A tryptophan on one of the target's strands stood out in the binding site, with valines, leucines and an isoleucine nearby and several arginines farther along the surface. The target was a DUF4440 domain-containing protein from Actinomycetes, and its designed partner was a 67-residue minibinder. All structures and changes in binding described here were predicted, and none was measured.

Target sequence: MRENDEVGQVLELERQLQRAETRRDRSRLVALLADDFVEIGASGVVWTKQSILELLGGESTADGIIEVHDLSGRILDVGVVLVQWTSRRSGRRARRSSIWRRTSDGWELVHHQGTPVVDGPPDRTG

Starting binder: MTEEELLRRLARALARAWGISYEEAARRLEEDPDLAFGTMFESSPYGMSDEKLERYFEIVRESLEKR

Backbone model:
Amino acid sequence: MRENDEVGQVLELERQLQRAETRRDRSRLVALLADDFVEIGASGVVWTKQSILELLGGESTADGIIEVHDLSGRILDVGVVLVQWTSRRSGRRARRSSIWRRTSDGWELVHHQGTPVVDGPPDRTG
Amino acid sequence: MTEEELLRRLARALARAWGISYEEAARRLEEDPDLAFGTMFESSPYGMSDEKLERYFEIVRESLEKR
């Protein structure tokens, strides 16, 4: 089915964004991020395509490992896919949502938001 | 580079970008590690120059000061 093809394509793109080689490839990031892309970070900071690319415009290399867990996607409308997953990085987890929009050449990321998972109370064993 | 050296570099960059003391910057980073990991697209802080780290925290400050 076309729906399964589209969701599968978008899930693969979300996984690719987490790979170090993709994040080091500025031209690839420019192609994948919508011009109106926004990320809302855990501390409430708003990141735009411009501010993300400004940080990468130096000679920085991303080498952090972000684990992708429970990756799933569903179609919200024609050409619009919601992706959800849980990240783990440096011992911290966050639940994340991404919205991808179809273009003439493929798909672009329009929105990303992560919400940290706080440490709960100690387990009750008893 | 050790994790302690990285934390010192982060606190110094944050202090310069926000105009606060090193001790206050270090305290804020301990209370909210997400200040240093605030975007899915972050370059690893281990690979950023001190100038880029300061610019990173300037962007954070600018975002938090918007109404």

Each round made replacements in the reference, the best binder so far, which at first was the starting design.

Round 1 combined p.Leu35Ser and p.Phe41Ser. Binder Leu35 had only grazed target Ser43, while Phe41 lay against target Leu29, Leu33, Phe37 and Ile52. The pair was a predicted loser by a wide margin. No reliable bound arrangement emerged, but a small, polar serine probably could not fill the hydrophobic space left by the ring.

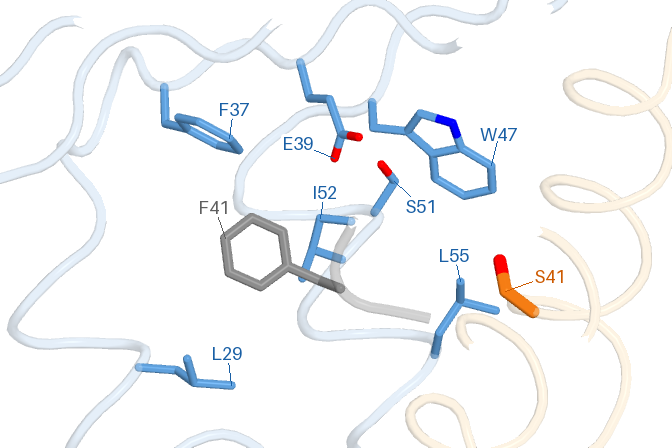
Binder p.Phe41Ser is overlaid on the earlier pose near target Leu29, Phe37 and Ile52, with the old side chain gray, the new one orange and the target's residues blue. The close-ups each come from a single predicted structure, whose polar contacts are dashed; only those that persist from model to model count as bonds in the text.

Round 2 paired p.Pro33Glu with p.Phe41Tyr, replacing a proline beside target Arg92 and the same phenylalanine. Against the reference, binding was predicted to be about unchanged, and the variant was set aside. The glutamate formed a salt bridge with Arg92, while the tyrosine still met target Phe37 and Ile52 and added Leu17, Glu39 and Leu109. Keeping an aromatic ring may have preserved enough packing.

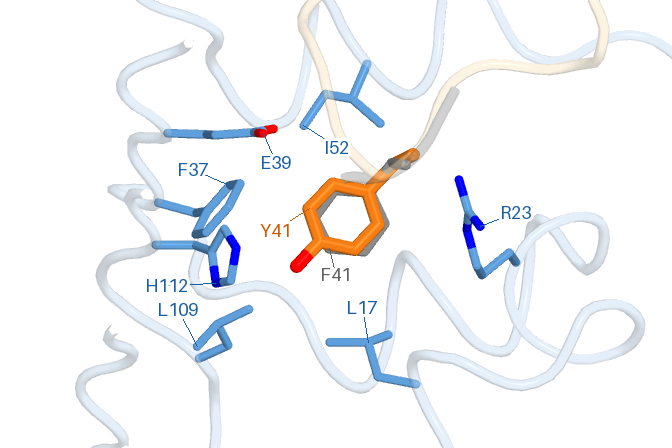
Binder p.Phe41Tyr is shown among target Leu17, Phe37, Ile52 and Leu109.

Round 3 introduced p.Phe37Asn, p.Gly38Ala and p.Met40Asn. The phenylalanine had rested on target Arg92, the glycine backbone had hydrogen-bonded to target Trp47, and the methionine had reached target Gln18, Trp85 and His112. The variant was expected to bind less avidly. The Arg92 and Trp47 contacts disappeared, although binder Asn40 made hydrogen bonds to target Gln18 and Arg96. Because polar groups must shed water to pair up, those bonds may have repaid little of the loss.

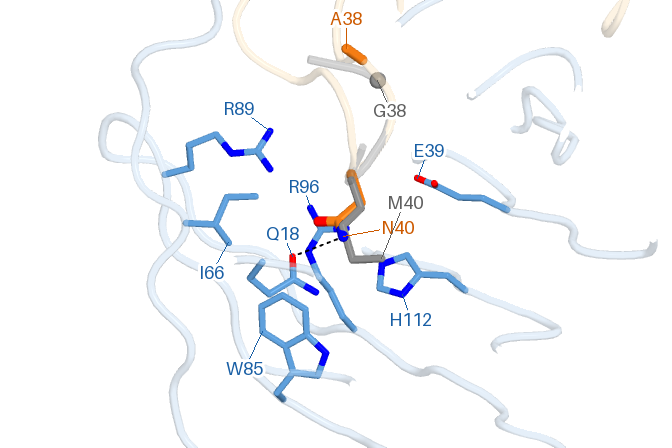
Binder p.Met40Asn and p.Gly38Ala appear with target Gln18, Trp85, Arg96 and His112.

Round 4 tried p.Asp34His, p.Gly38Asn and p.Val60Tyr. The aspartate had touched target Ala42, the glycine Trp47, and the valine both Val45 and Trp47. Compared with the reference, modelled binding was judged worse. The histidine added target Pro116, and the asparagine bonded to target Ser43 and Trp47, but the tyrosine sat away from Trp47 and binder Met40 lost some packing. Those losses may have outweighed the gains.

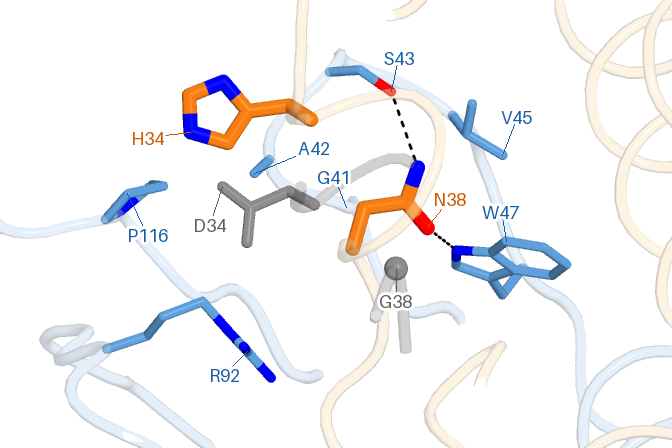
Binder p.Gly38Asn and p.Asp34His are drawn beside target Ala42, Ser43, Trp47 and Pro116.

Round 5 made p.Asp32Asn and p.Leu35Val near target Ser43, which the aspartate had hydrogen-bonded and the leucine had brushed. The variant's predicted hold was looser. The valine remained marginal, the asparagine found no steady partner, and contacts of binder Gly38 and Met40 lapsed. Even these conservative replacements seemed to shift the binding loop.

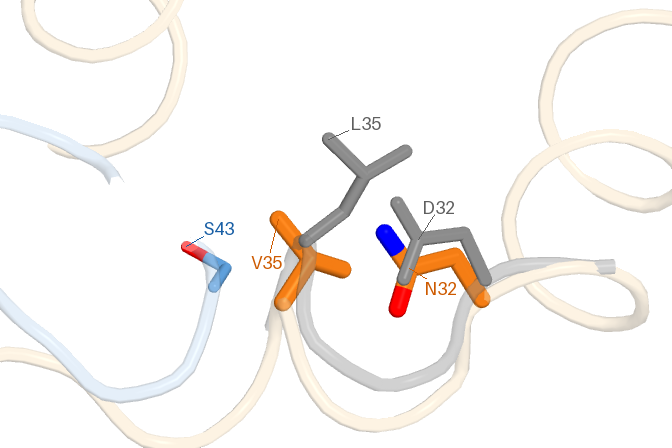
Binder p.Asp32Asn and p.Leu35Val are shown near target Ser43, with the old binder overlaid on the new pose.

Round 6 combined p.Glu42Leu and p.Ser63Gln. The glutamate had skimmed target Arg23 and Arg89, while the serine touched target Val45 and bonded to the Val46 backbone. The pair was predicted to weaken binding. The glutamine preserved the serine's contacts and the leucine reached target Leu17 and Leu33, yet binder Asp32 and Met40 lost contacts. The new hydrophobic packing perhaps came at the loop's expense.

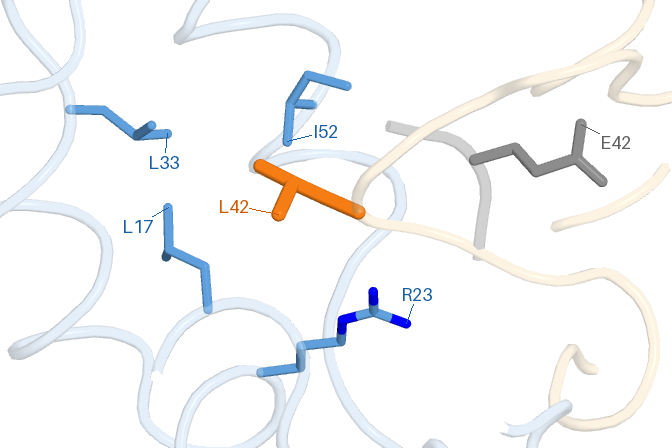
Binder p.Glu42Leu appears with target Leu17, Arg23 and Leu33, with the old binder overlaid on the new pose.

Round 7 brought p.Phe37Lys, p.Met40Phe and p.Ile59Asp. The phenylalanine had lain on target Arg92, the methionine among Gln18, Trp85 and His112, and the isoleucine against Trp47 and Ser51. The prediction made this set a heavy loser. No dependable pose was found. A positive charge beside arginine, a rigid ring in methionine's place and a carboxylate against a largely nonpolar patch were all plausible causes.

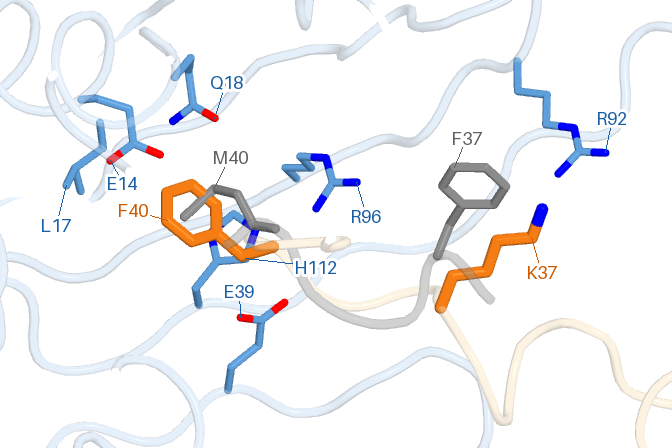
Binder p.Met40Phe and p.Phe37Lys are shown with target Gln18, Arg92, Arg96 and His112.

Round 8 tested p.Asp34Leu and p.Met48Gln, at residues that had touched target Ala42 and, faintly, Leu55. They were predicted to leave a poorer binder. Neither new side chain made much contact, and the loop lost hydrogen bonds to target Ser43, Trp47 and Glu39, which probably mattered more than the contacts gained elsewhere.

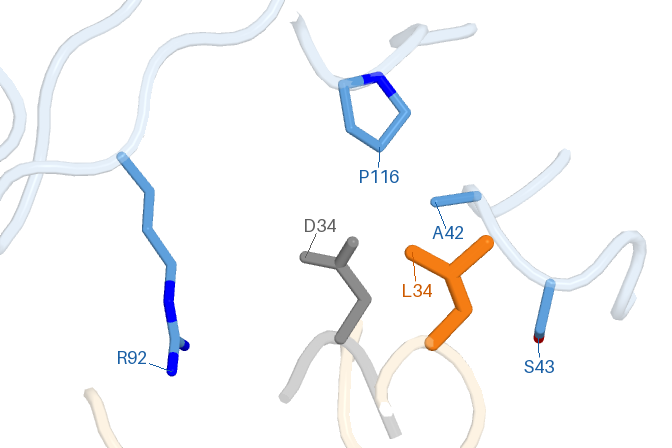
Binder p.Asp34Leu is drawn near target Ala42, Ser43 and Pro116.

Round 9 joined p.Thr39Ser to p.Ser63Asp. The threonine had bonded to target Glu39 and lain against Trp47 and Ile52, and the serine had engaged target Val45 and Val46. Less avid binding was expected. Most of these contacts survived, but the one with Ile52 went with the threonine's methyl group, and binder Asp32 and Met40 also lost contacts. Neither replacement could be singled out as the cause.

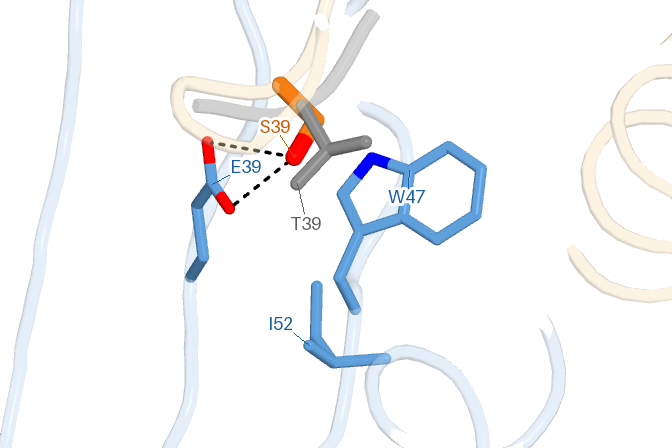
Binder p.Thr39Ser appears beside target Glu39, Trp47 and Ile52.

Round 10 combined p.Asp34Trp, p.Gly38Asp and p.Thr39Ser. The aspartate had met target Ala42, the glycine Trp47, and the threonine Glu39, Trp47 and Ile52. Modelled binding was judged better, and the variant became the reference. Binder Trp34 spread across target Ala42, Arg92, Arg93, Ala94 and Pro116. Binder Asp38 hydrogen-bonded to target Trp47 and the backbone of Ala42 and Ser43. A broad ring and a carboxylate suited to a loop's backbone amides likely both helped, though no replacement was tested alone.

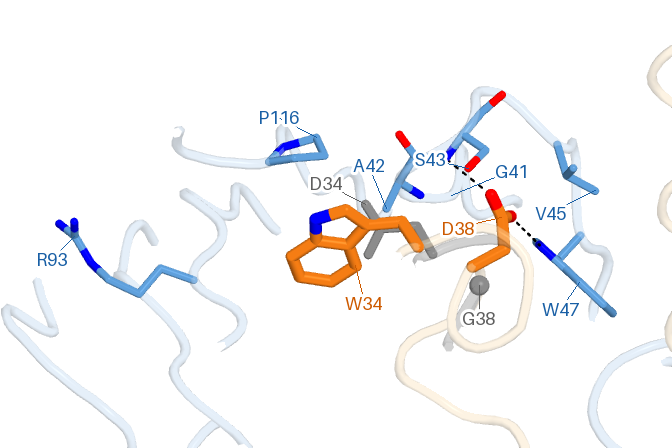
Binder p.Gly38Asp and p.Asp34Trp are shown with target Ala42, Ser43, Trp47, Arg93 and Pro116.

Round 11 made p.Ser43His and p.Tyr46Gln. The binder's serine had bonded to the target backbone at Leu55, Gly57 and Gly58, and its tyrosine had leaned on target Ala62 and Asp63. The predicted hold was neither appreciably firmer nor looser, so the reference stayed. The glutamine had no lasting contact, but the histidine bonded to target Arg23 and met Ile66, perhaps an even exchange.

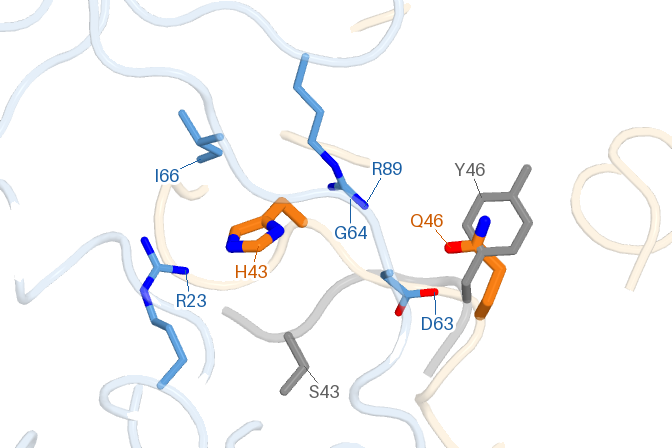
Binder p.Ser43His and p.Tyr46Gln appear near target Arg23, Asp63 and Ile66, with the old binder overlaid on the new pose.

Round 12 introduced p.Trp34Asp, p.Met40Ala and p.Ser63Gln. The tryptophan had covered the target patch around Ala42 and Pro116, the methionine had met target Gln18, Trp85, Arg96 and His112, and the serine Val45 and Val46. The set was computed to weaken binding greatly. The alanine kept only backbone hydrogen bonds, and the aspartate gave up target Arg93 and Ala94 while forming a salt bridge with Arg92. Since the glutamine preserved the serine's contacts, losing two large side chains was the likelier cause.

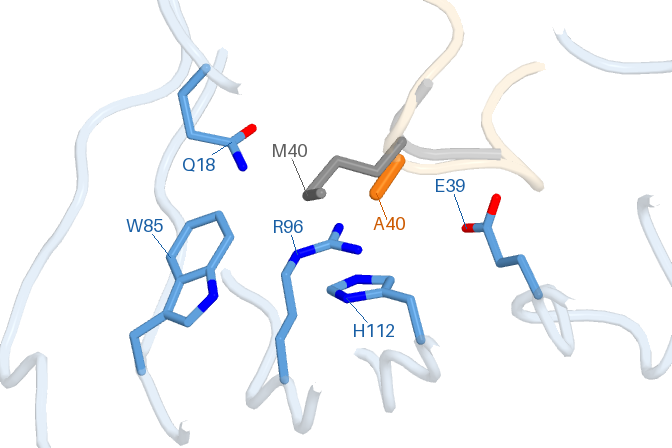
Binder p.Met40Ala is drawn among target Gln18, Trp85, Arg96 and His112.

Round 13 tried p.Glu23Gly and p.Pro45Leu, at positions with no steady target contact. The pair was a predicted winner and was carried into the reference. Neither new residue engaged the target. Elsewhere, binder Glu3, Asp38 and Met40 gained hydrogen bonds to target Ser90, Ser43 and Gln18, respectively, while other contacts lapsed. The contacts offered no direct explanation, although removing a helical proline may have let the binder settle differently.

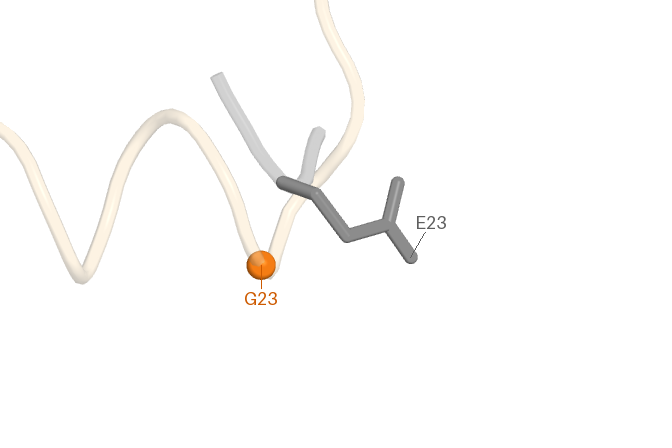
Binder p.Glu23Gly is shown with no target residue near enough to draw.

Round 14 paired p.Tyr46Leu with p.Val60Phe. The tyrosine had lain on target Asp63 and Gly64 and bonded to Arg89, while the valine touched target Val45 and Trp47. A far poorer binder was predicted. The leucine scarcely reached the target, and the phenylalanine missed Trp47, as tyrosine had in round 4. Position 60 may have lacked room for a ring. Binder Tyr46 had been replaceable in round 11, though that was before it acquired its bond to Arg89.

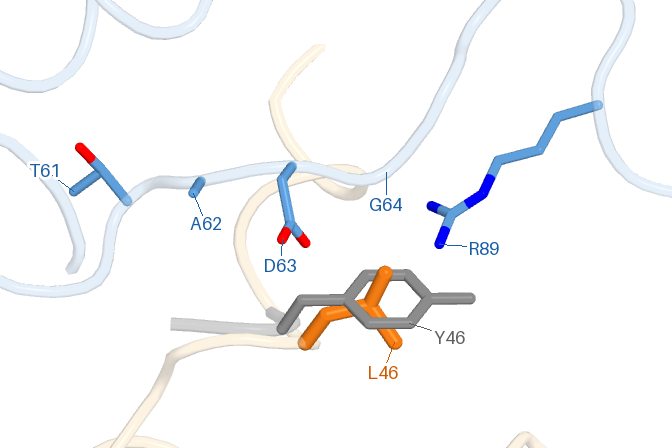
Binder p.Tyr46Leu appears beside target Ala62, Asp63, Gly64 and Arg89.

Round 15 tested p.Phe37Asp and p.Lys52Tyr. The phenylalanine had rested on target Arg92, and the lysine had touched target Leu55 and bonded to its backbone. The variant was expected to bind less avidly. The aspartate formed salt bridges with target Arg89 and Arg92, and the tyrosine moved onto target Gly57 and Gly58. Ion pairs competing with water may have been worth less than the contacts surrendered.

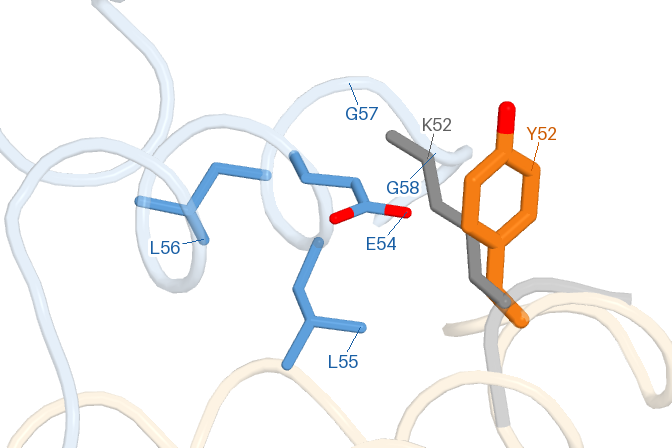
Binder p.Lys52Tyr is drawn with target Leu55, Gly57 and Gly58.

Round 16 made p.Trp34Phe and p.Asp38Pro. The tryptophan had spanned the target patch around Ala42 and Pro116, and the aspartate had bonded to target Ala42, Ser43 and Trp47. Modelled binding was judged much worse. The smaller ring lost target Arg92, Arg93 and Ala94, and the proline made no stable contact. Lacking both a carboxylate and a backbone amide hydrogen, proline probably could not sustain the hydrogen-bond network.

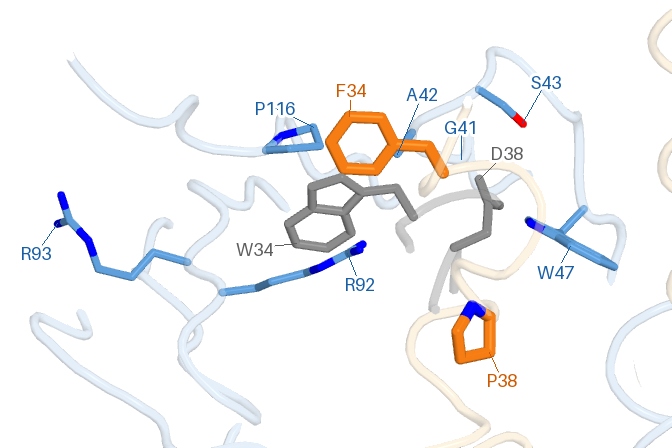
Binder p.Trp34Phe and p.Asp38Pro are shown with target Ala42, Ser43, Trp47, Arg92 and Pro116.

The best design overall came from round 13 and carried p.Glu23Gly, p.Asp34Trp, p.Gly38Asp, p.Thr39Ser and p.Pro45Leu. It was predicted to bind far better than the starting design, through a confidently modelled interface.

Final binder: MTEEELLRRLARALARAWGISYGEAARRLEEDPWLAFDSMFESSLYGMSDEKLERYFEIVRESLEKR

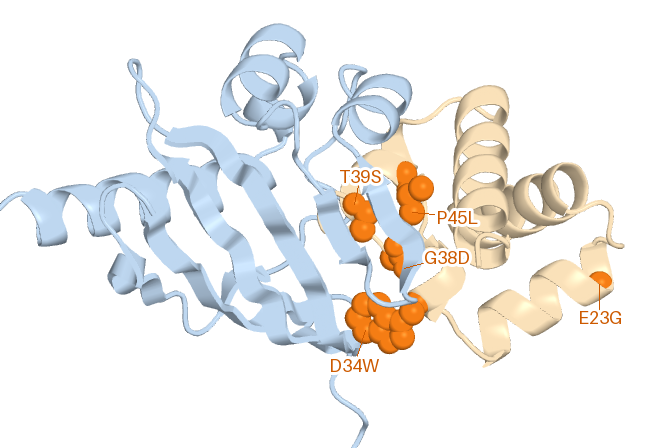
The whole final complex is shown with the target pale blue, the binder pale orange and the side chains that differ from the start as orange spheres.

Because replacements always came in groups, the preferences at single positions remained inferences. In the binder's loop, the predictions favored a broad tryptophan at 34, an aspartate at 38 to engage target Ala42, Ser43 and Trp47, and a small hydroxyl side chain at 39 for target Glu39. They also favored a flexible methionine at 40 beside target His112, and aromatic rings at 37 and 41. On the binder's last helix, Tyr56, Ile59, a compact Val60 and Leu64 supplied hydrophobic cover for target Val45, Trp47 and Leu55. The predictions went against designs that shrank the large loop residues, put proline at 38, aspartate at 59 or a ring at 60, or traded aromatic packing for salt bridges to the target's arginines.